The target was peptidyl-tRNA hydrolase from Archaea.

Target sequence: MQQETEKSYKQCIVIRADLKLTKGKAAVQAAHASILSYELAPIEDRERWKQQGQKKVVLKVYSLEELKKLRDAAEKLGLPCAIVEDAGLTEVPPGTVTALGIGPASAEEIDKVTGHLKLL

Starting minibinder sequence: MRVTLFVPARLRDRLVAFLRENVDRFGAESVERALRQIAEPRIRPPDAPLEPGPAVLTPRGIFVLSLEPR

This is the structural model for those sequences.
Amino acid sequence: MQQETEKSYKQCIVIRADLKLTKGKAAVQAAHASILSYELAPIEDRERWKQQGQKKVVLKVYSLEELKKLRDAAEKLGLPCAIVEDAGLTEVPPGTVTALGIGPASAEEIDKVTGHLKLL
Amino acid sequence: MRVTLFVPARLRDRLVAFLRENVDRFGAESVERALRQIAEPRIRPPDAPLEPGPAVLTPRGIFVLSLEPR
């Protein structure tokens, strides 16, 4: 029986605040990213995250370039992630990147990627 | 809604399982194409534009795959 199973787990969702989506539409983009990121995570990480209450943090960036830097940082740490592109939002062109999902994974690893960002 | 997935090669089996679990969402033809491409991936420069199409493996060993739901 393992003794050190109490790492804190979380999922981070990053929204493009420069797009000025309405609160409801931003929430929908976050939901898309959350489900996709969850489905890519290893089973063990998903189960521990669920057992701990499924902590989610929704953060913001102000450009596609900032979002890409976070994707690259997640890549370097071996964290799977998913990008969501708009399909039918009326305030942005089709194909616009709106959100990035990372995790669930240990909070320590997640913080290395997103710990400097502000909450949405 | 198009999605782009960035999956480290060490999690290849999770990506394969994800695709097989989501045939209804993405369509059988799209999933089968993605699975074949993951089995024989092309190497792509890190900053090449992503377009709907084949899964590629970056030089750092990340699978990059874009999918659209049916």
């Amino acid at each position: 029986m393992q003794q050190e199973t109490e790492k804190s787990y979380k999922q981070c969702i990053v929204i493009r605040a420069d797009l000025k989506l309405t609160k409801g539409k931003a929430a929908v983009q976050a939901a898309h990213a959350s489900i996709l990121s969850y489905e890519l995570a290893p089973i063990e990480d998903r189960e521990r995250w669920k057992q701990q209450g499924q902590k989610k943090v929704v953060l913001k960036v102000y450009s596609l370039e900032e979002l890409k830097k976070l994707r690259d940082a997640a890549e370097k740490l071996g964290l799977p992630c998913a990008i969501v592109e708009d399909a039918g939002l009326t305030e942005v062109p089709p194909g616009t990147v709106t959100a990035l999902g990372i995790g669930p994974a240990s909070a320590e690893e997640i913080d290395k990627v997103t710990g400097h960002l502000k909450l949405l | 809604m198009r999605v782009t997935l960035f999956v480290p090669a060490r999690l290849r089996d999770r990506l394969v399982a994800f695709l097989r679990e989501n045939v209804d969402r993405f369509g059988a033809e799209s999933v089968e194409r993605a699975l074949r491409q993951i089995a024989e991936p092309r190497i792509r420069p890190p900053d090449a534009p992503l377009e709907p199409g084949p899964a590629v493996l970056t030089p750092r060993g990340i699978f990059v795959l874009s999918l659209e739901p049916r």

All structures and binding outcomes here are computed predictions, with no experiments behind them.

Following R60D, the first step, the complex showed about the same predicted binding. In a binder loop, Arg60 had rested against the target's Glu75 and Lys76, forming a salt bridge with Glu75. Asp60 made no lasting contact, and the binder's Thr58 lost its hydrogen bond to Glu75, although its Phe6 now touched that residue. The salt bridge looked dispensable, and the starting design remained the incumbent, the best so far.

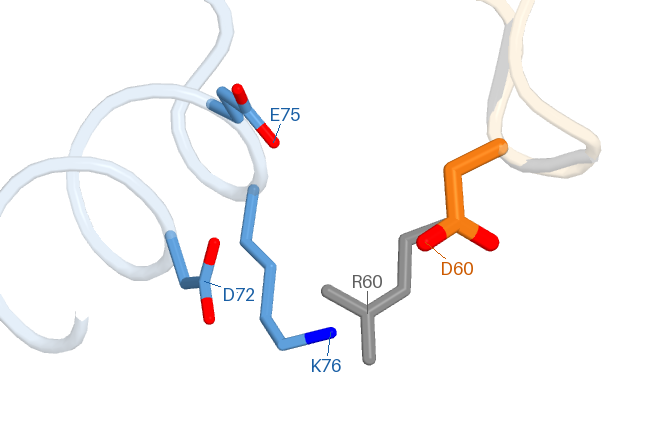
R60D beside the target's Asp72, Glu75 and Lys76, with the old side chain in gray, the new one in orange and target residues in blue. Throughout, dashed lines are the polar contacts of just the one model drawn; the text goes by what most predictions agree on, which may be fewer bonds.

Next came I62T, which seemed to help predicted binding greatly. Ile62, on the binder's third strand, had simply leaned on the target's Glu75. Threonine kept that contact and added a hydrogen bond, and its hydroxyl was probably a better neighbor for a carboxylate than bare hydrocarbon. This variant became the incumbent.

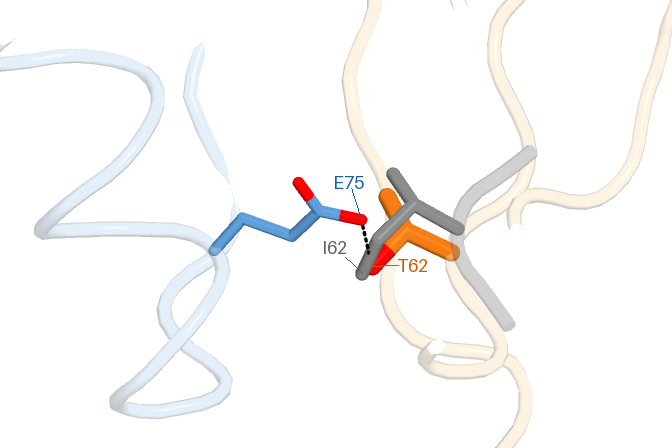
I62T beside the target's Glu75.

V7L/F18Q was modeled next, and it appeared to impair binding severely. Val7 on the binder's first strand had touched the target's Leu40, while Phe18 on its first helix lay across Leu36, Glu39 and Leu40 of a target helix. The variant could not be placed reliably on the target. Disruption of this largely hydrophobic patch was a plausible cause, though the step did not separate the two changes.

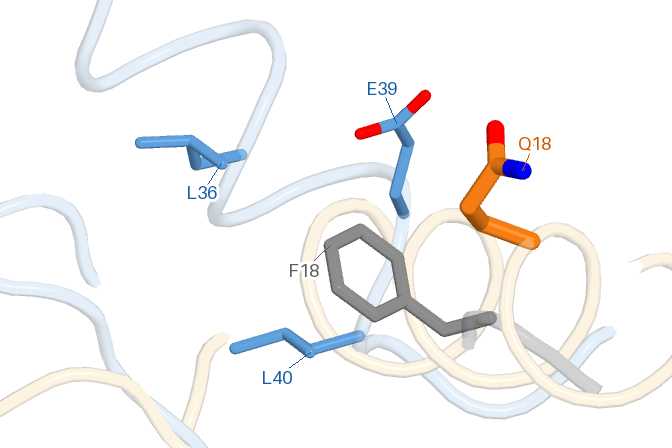
F18Q laid onto the earlier design's pose, with the target's Leu36, Glu39 and Leu40.

According to the prediction, the E29A variant bound about as well as the incumbent. Position 29, on the binder's second helix, had no persistent contact with the target as either glutamate or alanine. The change was not kept.

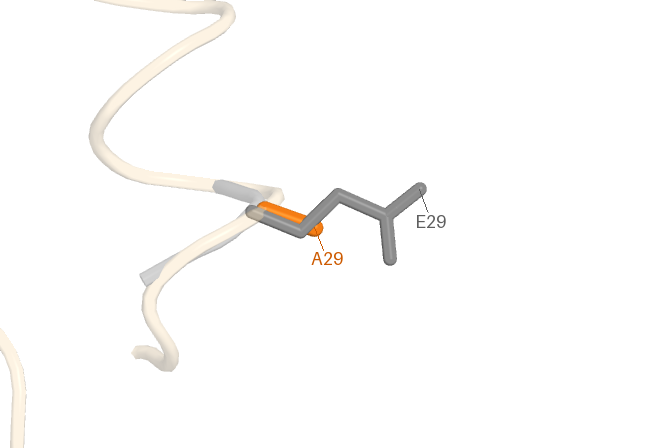
E29A, with no target residue near enough to draw.

Following T4E/P8V, the modeled complex showed much weaker binding. On the binder's first strand, Glu4 preserved threonine's backbone hydrogen bond to the target's Ile83 but brought a negative charge close to the target's Glu85. The binder's Pro8 had fitted against a target loop at Gly78, Leu79 and Pro80, whereas valine reached only Gly78. Repulsion, lost packing or both could have been responsible.

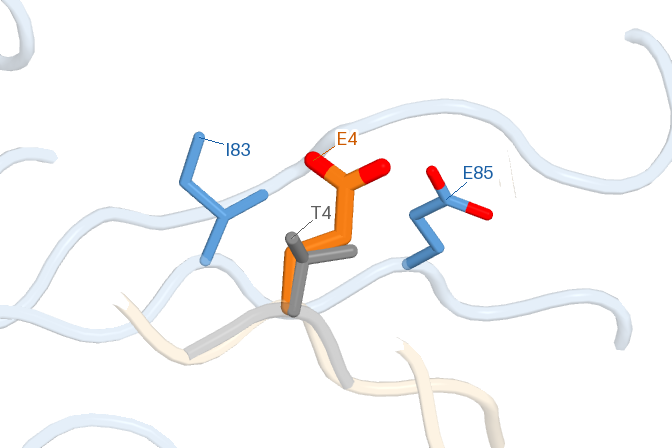
T4E with the target's Ile83 and Glu85.

The step with R2N/V3W seemed to hurt predicted binding badly. Also on the binder's first strand, Asn2 retained the backbone hydrogen bond and packing with the target's Glu85 but gave up arginine's salt bridge. Trp3 touched the target's Val84 as well as Leu36, which valine had already reached, and the binder's Arg14 lost contact with the target's Ala41. The missing charge may have mattered, or the bulky ring may have fitted poorly.

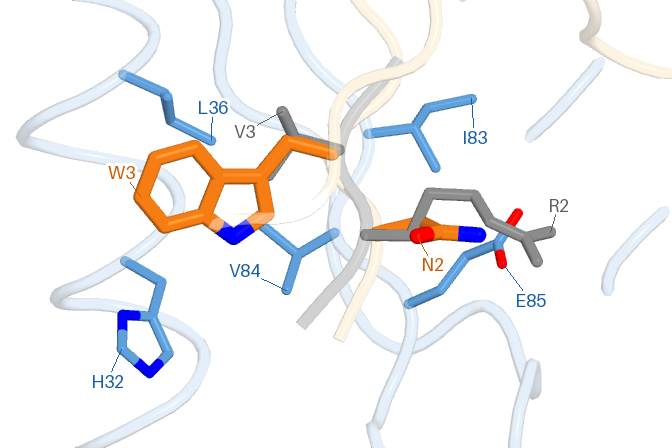
R2N/V3W among the target's His32, Leu36, Ile83, Val84 and Glu85.

When L50E was modeled, it appeared to leave binding essentially unaffected. The binder's loop residue Leu50 had packed against the target's Ile83. Glutamate instead formed salt bridges with the target's Lys68 and Arg71, while approaching the like-charged Asp72. The gains and costs may have canceled, and the incumbent stayed.

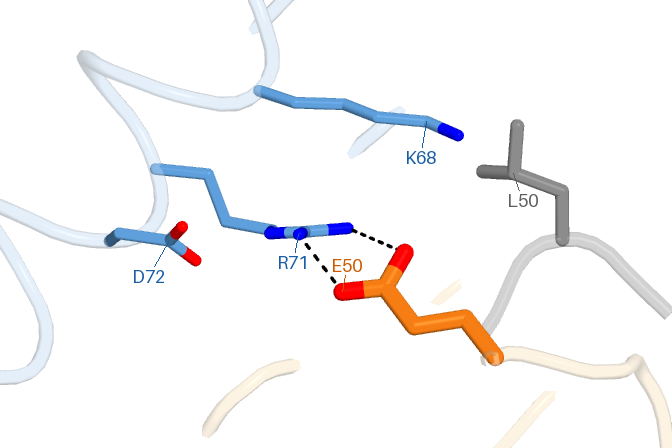
L50E with the target's Lys68, Arg71 and Asp72, the old binder laid onto the new pose.

The F18L variant was predicted to bind far worse than the incumbent. With the binder's phenyl ring gone from the target's Leu36, Glu39 and Leu40, no dependable bound arrangement emerged. This step isolated position 18 and suggested that being hydrophobic was not enough: the patch probably needed the ring's size or flat shape.

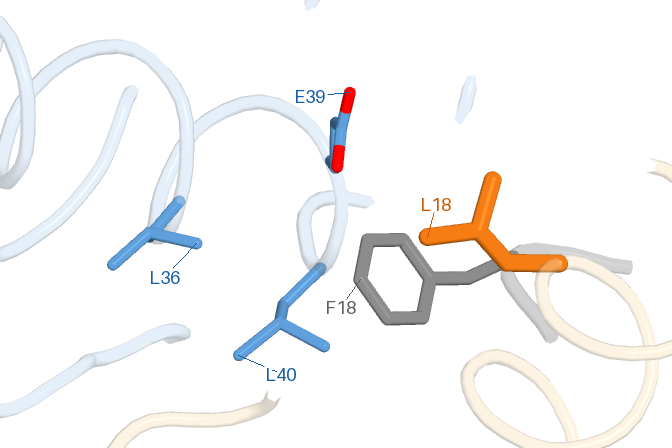
F18L with the target's Leu36, Glu39 and Leu40.

After L5H, the complex showed impaired binding in the prediction. Leu5, on the binder's first strand, had sat against the target's Leu40, and histidine reached both Leu36 and Leu40. Elsewhere, the binder's Leu15 gained contact with Leu40, while its Arg14 and Phe18 lost the target's Ala41 and Leu36, respectively. A polar ring probably suited these leucines poorly, despite its wider reach.

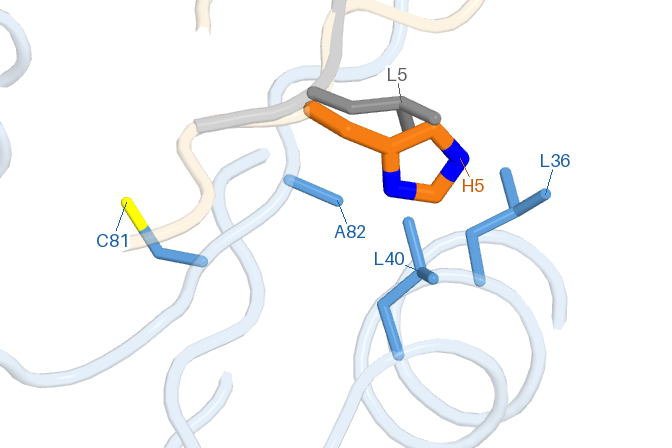
L5H with the target's Leu36, Leu40, Cys81 and Ala82.

A look at R44G/P69V suggested that it helped predicted binding. Both positions lay in binder loops, and neither engaged the target steadily before or after. The binder's Arg14 lost contact with the target's Ala41, and its Phe18 with the target's Leu36. The contacts did not explain the gain, and neither change could be credited alone. Both were carried into the new incumbent.

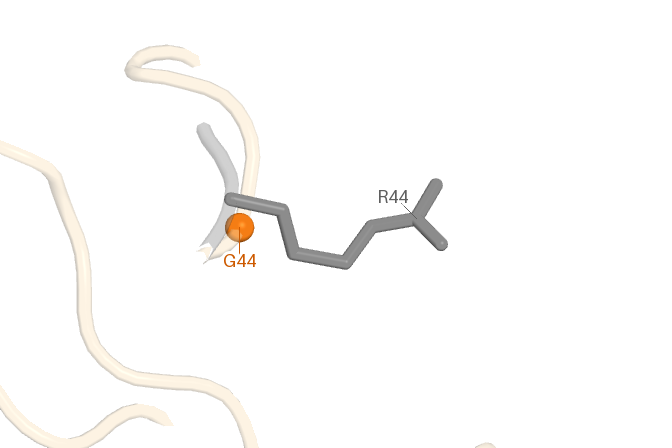
R44G, with no target residue close enough to show.

The next model carried R60N, which appeared to leave binding much as it was. In the incumbent, the binder's Arg60 lay against the target's Glu75 and Lys76, close to the lysine's positive charge. Asparagine touched and hydrogen-bonded to Glu75, while the binder's Pro8 lost the target's Leu79. Position 60 again seemed tolerant, and arginine was retained.

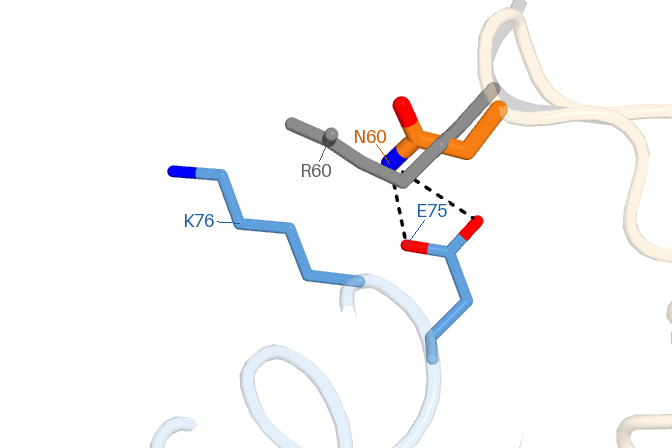
R60N beside the target's Glu75 and Lys76.

According to the prediction, the P54E variant bound better than the incumbent, and it took over that role. Neither proline nor glutamate at this site on the binder's second strand held a contact with the target, and the binder's Arg2 lost its salt bridge to the target's Glu85. An effect on the binder's own fold or charge was possible, but the contacts offered no explanation.

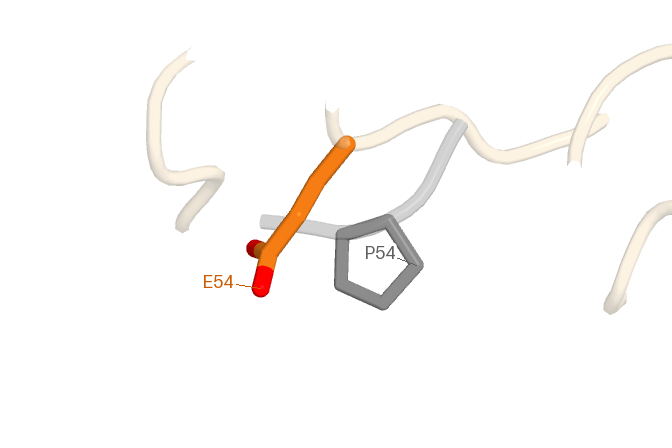
P54E, with no target residue within drawing range.

Following F6D, computed binding fell sharply. Phe6, on the binder's first strand, had nestled against the target's Arg71, Cys81 and Ile83. Aspartate kept the backbone hydrogen bond to Cys81 and still touched Arg71 and Cys81, but no longer Ile83. The binder's Asp47 also lost its salt bridges to the target's Lys68 and Arg71. New contacts from the binder's Leu5 and Pro46, to the target's Ala82 and Arg71 respectively, apparently could not replace the ring's packing and those bridges.

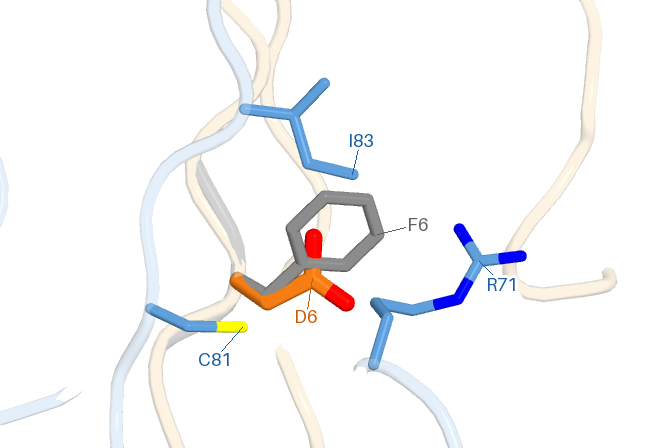
F6D with the target's Arg71, Cys81 and Ile83.

Then came R14D, which seemed neutral for predicted binding. From the binder's first helix, Arg14 had hydrogen-bonded to the backbone of the target's Glu39 and touched Leu40, but it also sat near the target's Arg46. Aspartate kept none of these contacts, and the binder's Phe18 lost Leu40. Relief from charge repulsion may have offset the losses. The incumbent was unchanged.

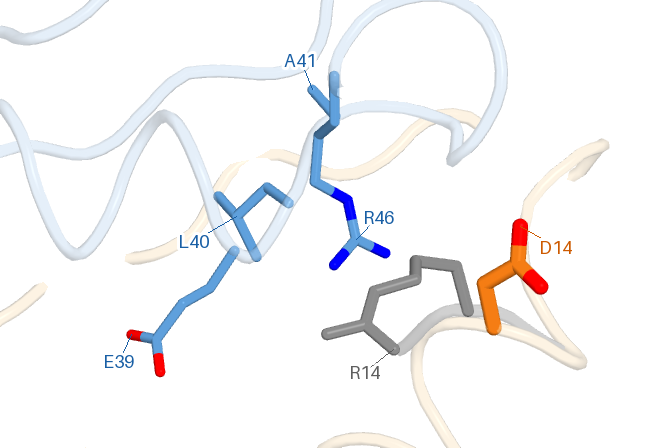
R14D with the target's Glu39, Leu40, Ala41 and Arg46.

The change modeled next was T4S/F18K, and it appeared to weaken binding drastically. The binder's Thr4 had paired with the backbone of the target's Ile83, and its Phe18 had covered the target's Glu39 and Leu40. The variant's position on the target was too uncertain to read contacts from. Losing the ring was the likelier cause, given F18L, though serine may have contributed.

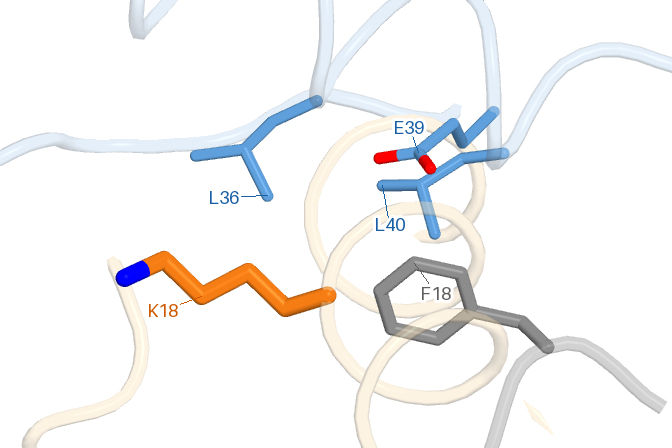
F18K superimposed on the earlier design's pose, with the target's Leu36, Glu39 and Leu40.

The prediction had the T62K variant binding far worse than the incumbent. The binder's Lys62 still touched the target's Glu75, but traded threonine's hydrogen bond to it for one to the backbone of the target's Leu79. Despite the opposite charges, no salt bridge appeared. Lysine was probably too long to put its polar tip where the hydroxyl had been.

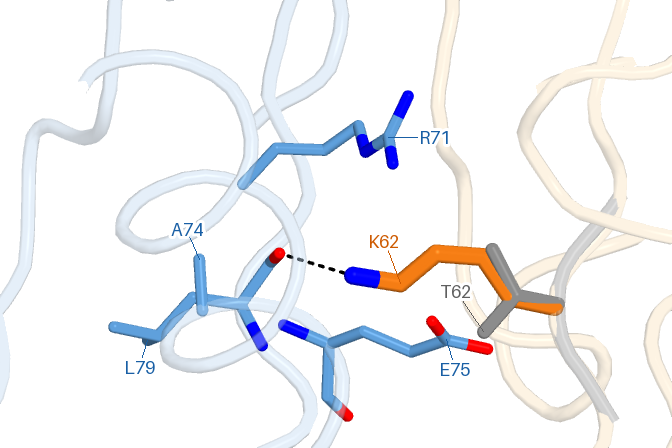
T62K with the target's Arg71, Ala74, Glu75 and Leu79.

Following D47A/T62I, the complex showed greatly impaired predicted binding. Alanine removed the binder loop's salt bridges from Asp47 to the target's Lys68 and Arg71, along with its packing against Lys68. Ile62 touched the target's Glu75 without hydrogen bonding, and the binder's Thr58 and Arg60 lost their hydrogen bond and packing there, respectively. The binder's Leu5 gained contact with the target's Ala82. The result fitted the earlier benefit of Thr62, but left the share due to Asp47 unresolved.

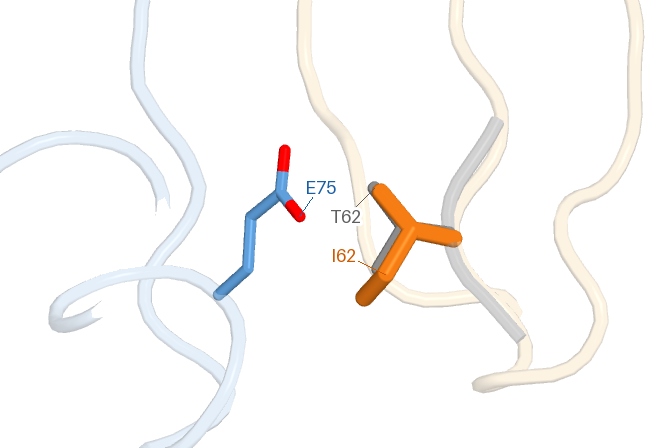
T62I beside the target's Glu75.

The best design overall carried R44G/P54E/I62T/P69V. It had a confidently modeled interface and was predicted to bind far better than the start.

Final sequence: MRVTLFVPARLRDRLVAFLRENVDRFGAESVERALRQIAEPRIGPPDAPLEPGEAVLTPRGTFVLSLEVR

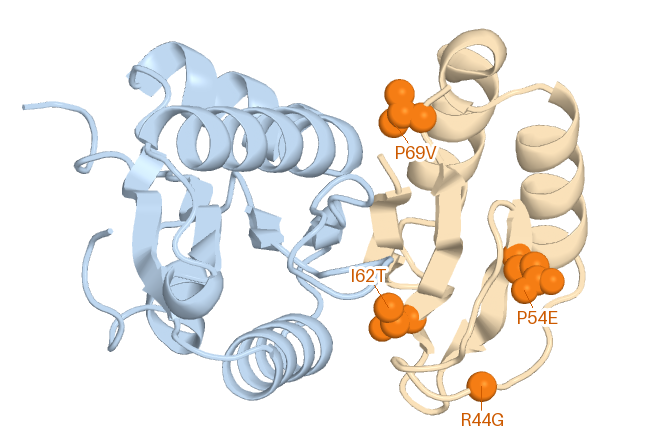
The whole final complex, with the target in pale blue, the binder in pale orange and side chains that differ from the start as orange spheres.

Against this target, the predictions favored a binder strand that paired its backbone at positions 2, 4 and 6 with the target's Glu85, Ile83 and Cys81. Around it, they favored aromatic Phe6 against the target's Arg71 and Ile83, and hydrophobic Leu5 and aromatic Phe18 against its Leu40. The clearest gain came from a short hydrogen-bonding side chain, Thr62, beside the target's Glu75. The binder's Arg2, Val3, Thr4, Val7, Pro8 and Asp47 also looked worth keeping, although each was changed only as part of a pair. Glu54 and the Gly44/Val69 combination helped without steady target contacts.

The predictions argued against aspartate at binder position 6, histidine at 5, isoleucine or lysine at 62, and replacing the ring at 18, even with leucine. Binder positions 14, 29, 50 and 60 tolerated the changes tried. Salt bridges gained or lost at 50 and 60 made little difference, so the predictions favored securing the hydrophobic packing and a well-placed hydrogen bond to Glu75 before adding charge pairs.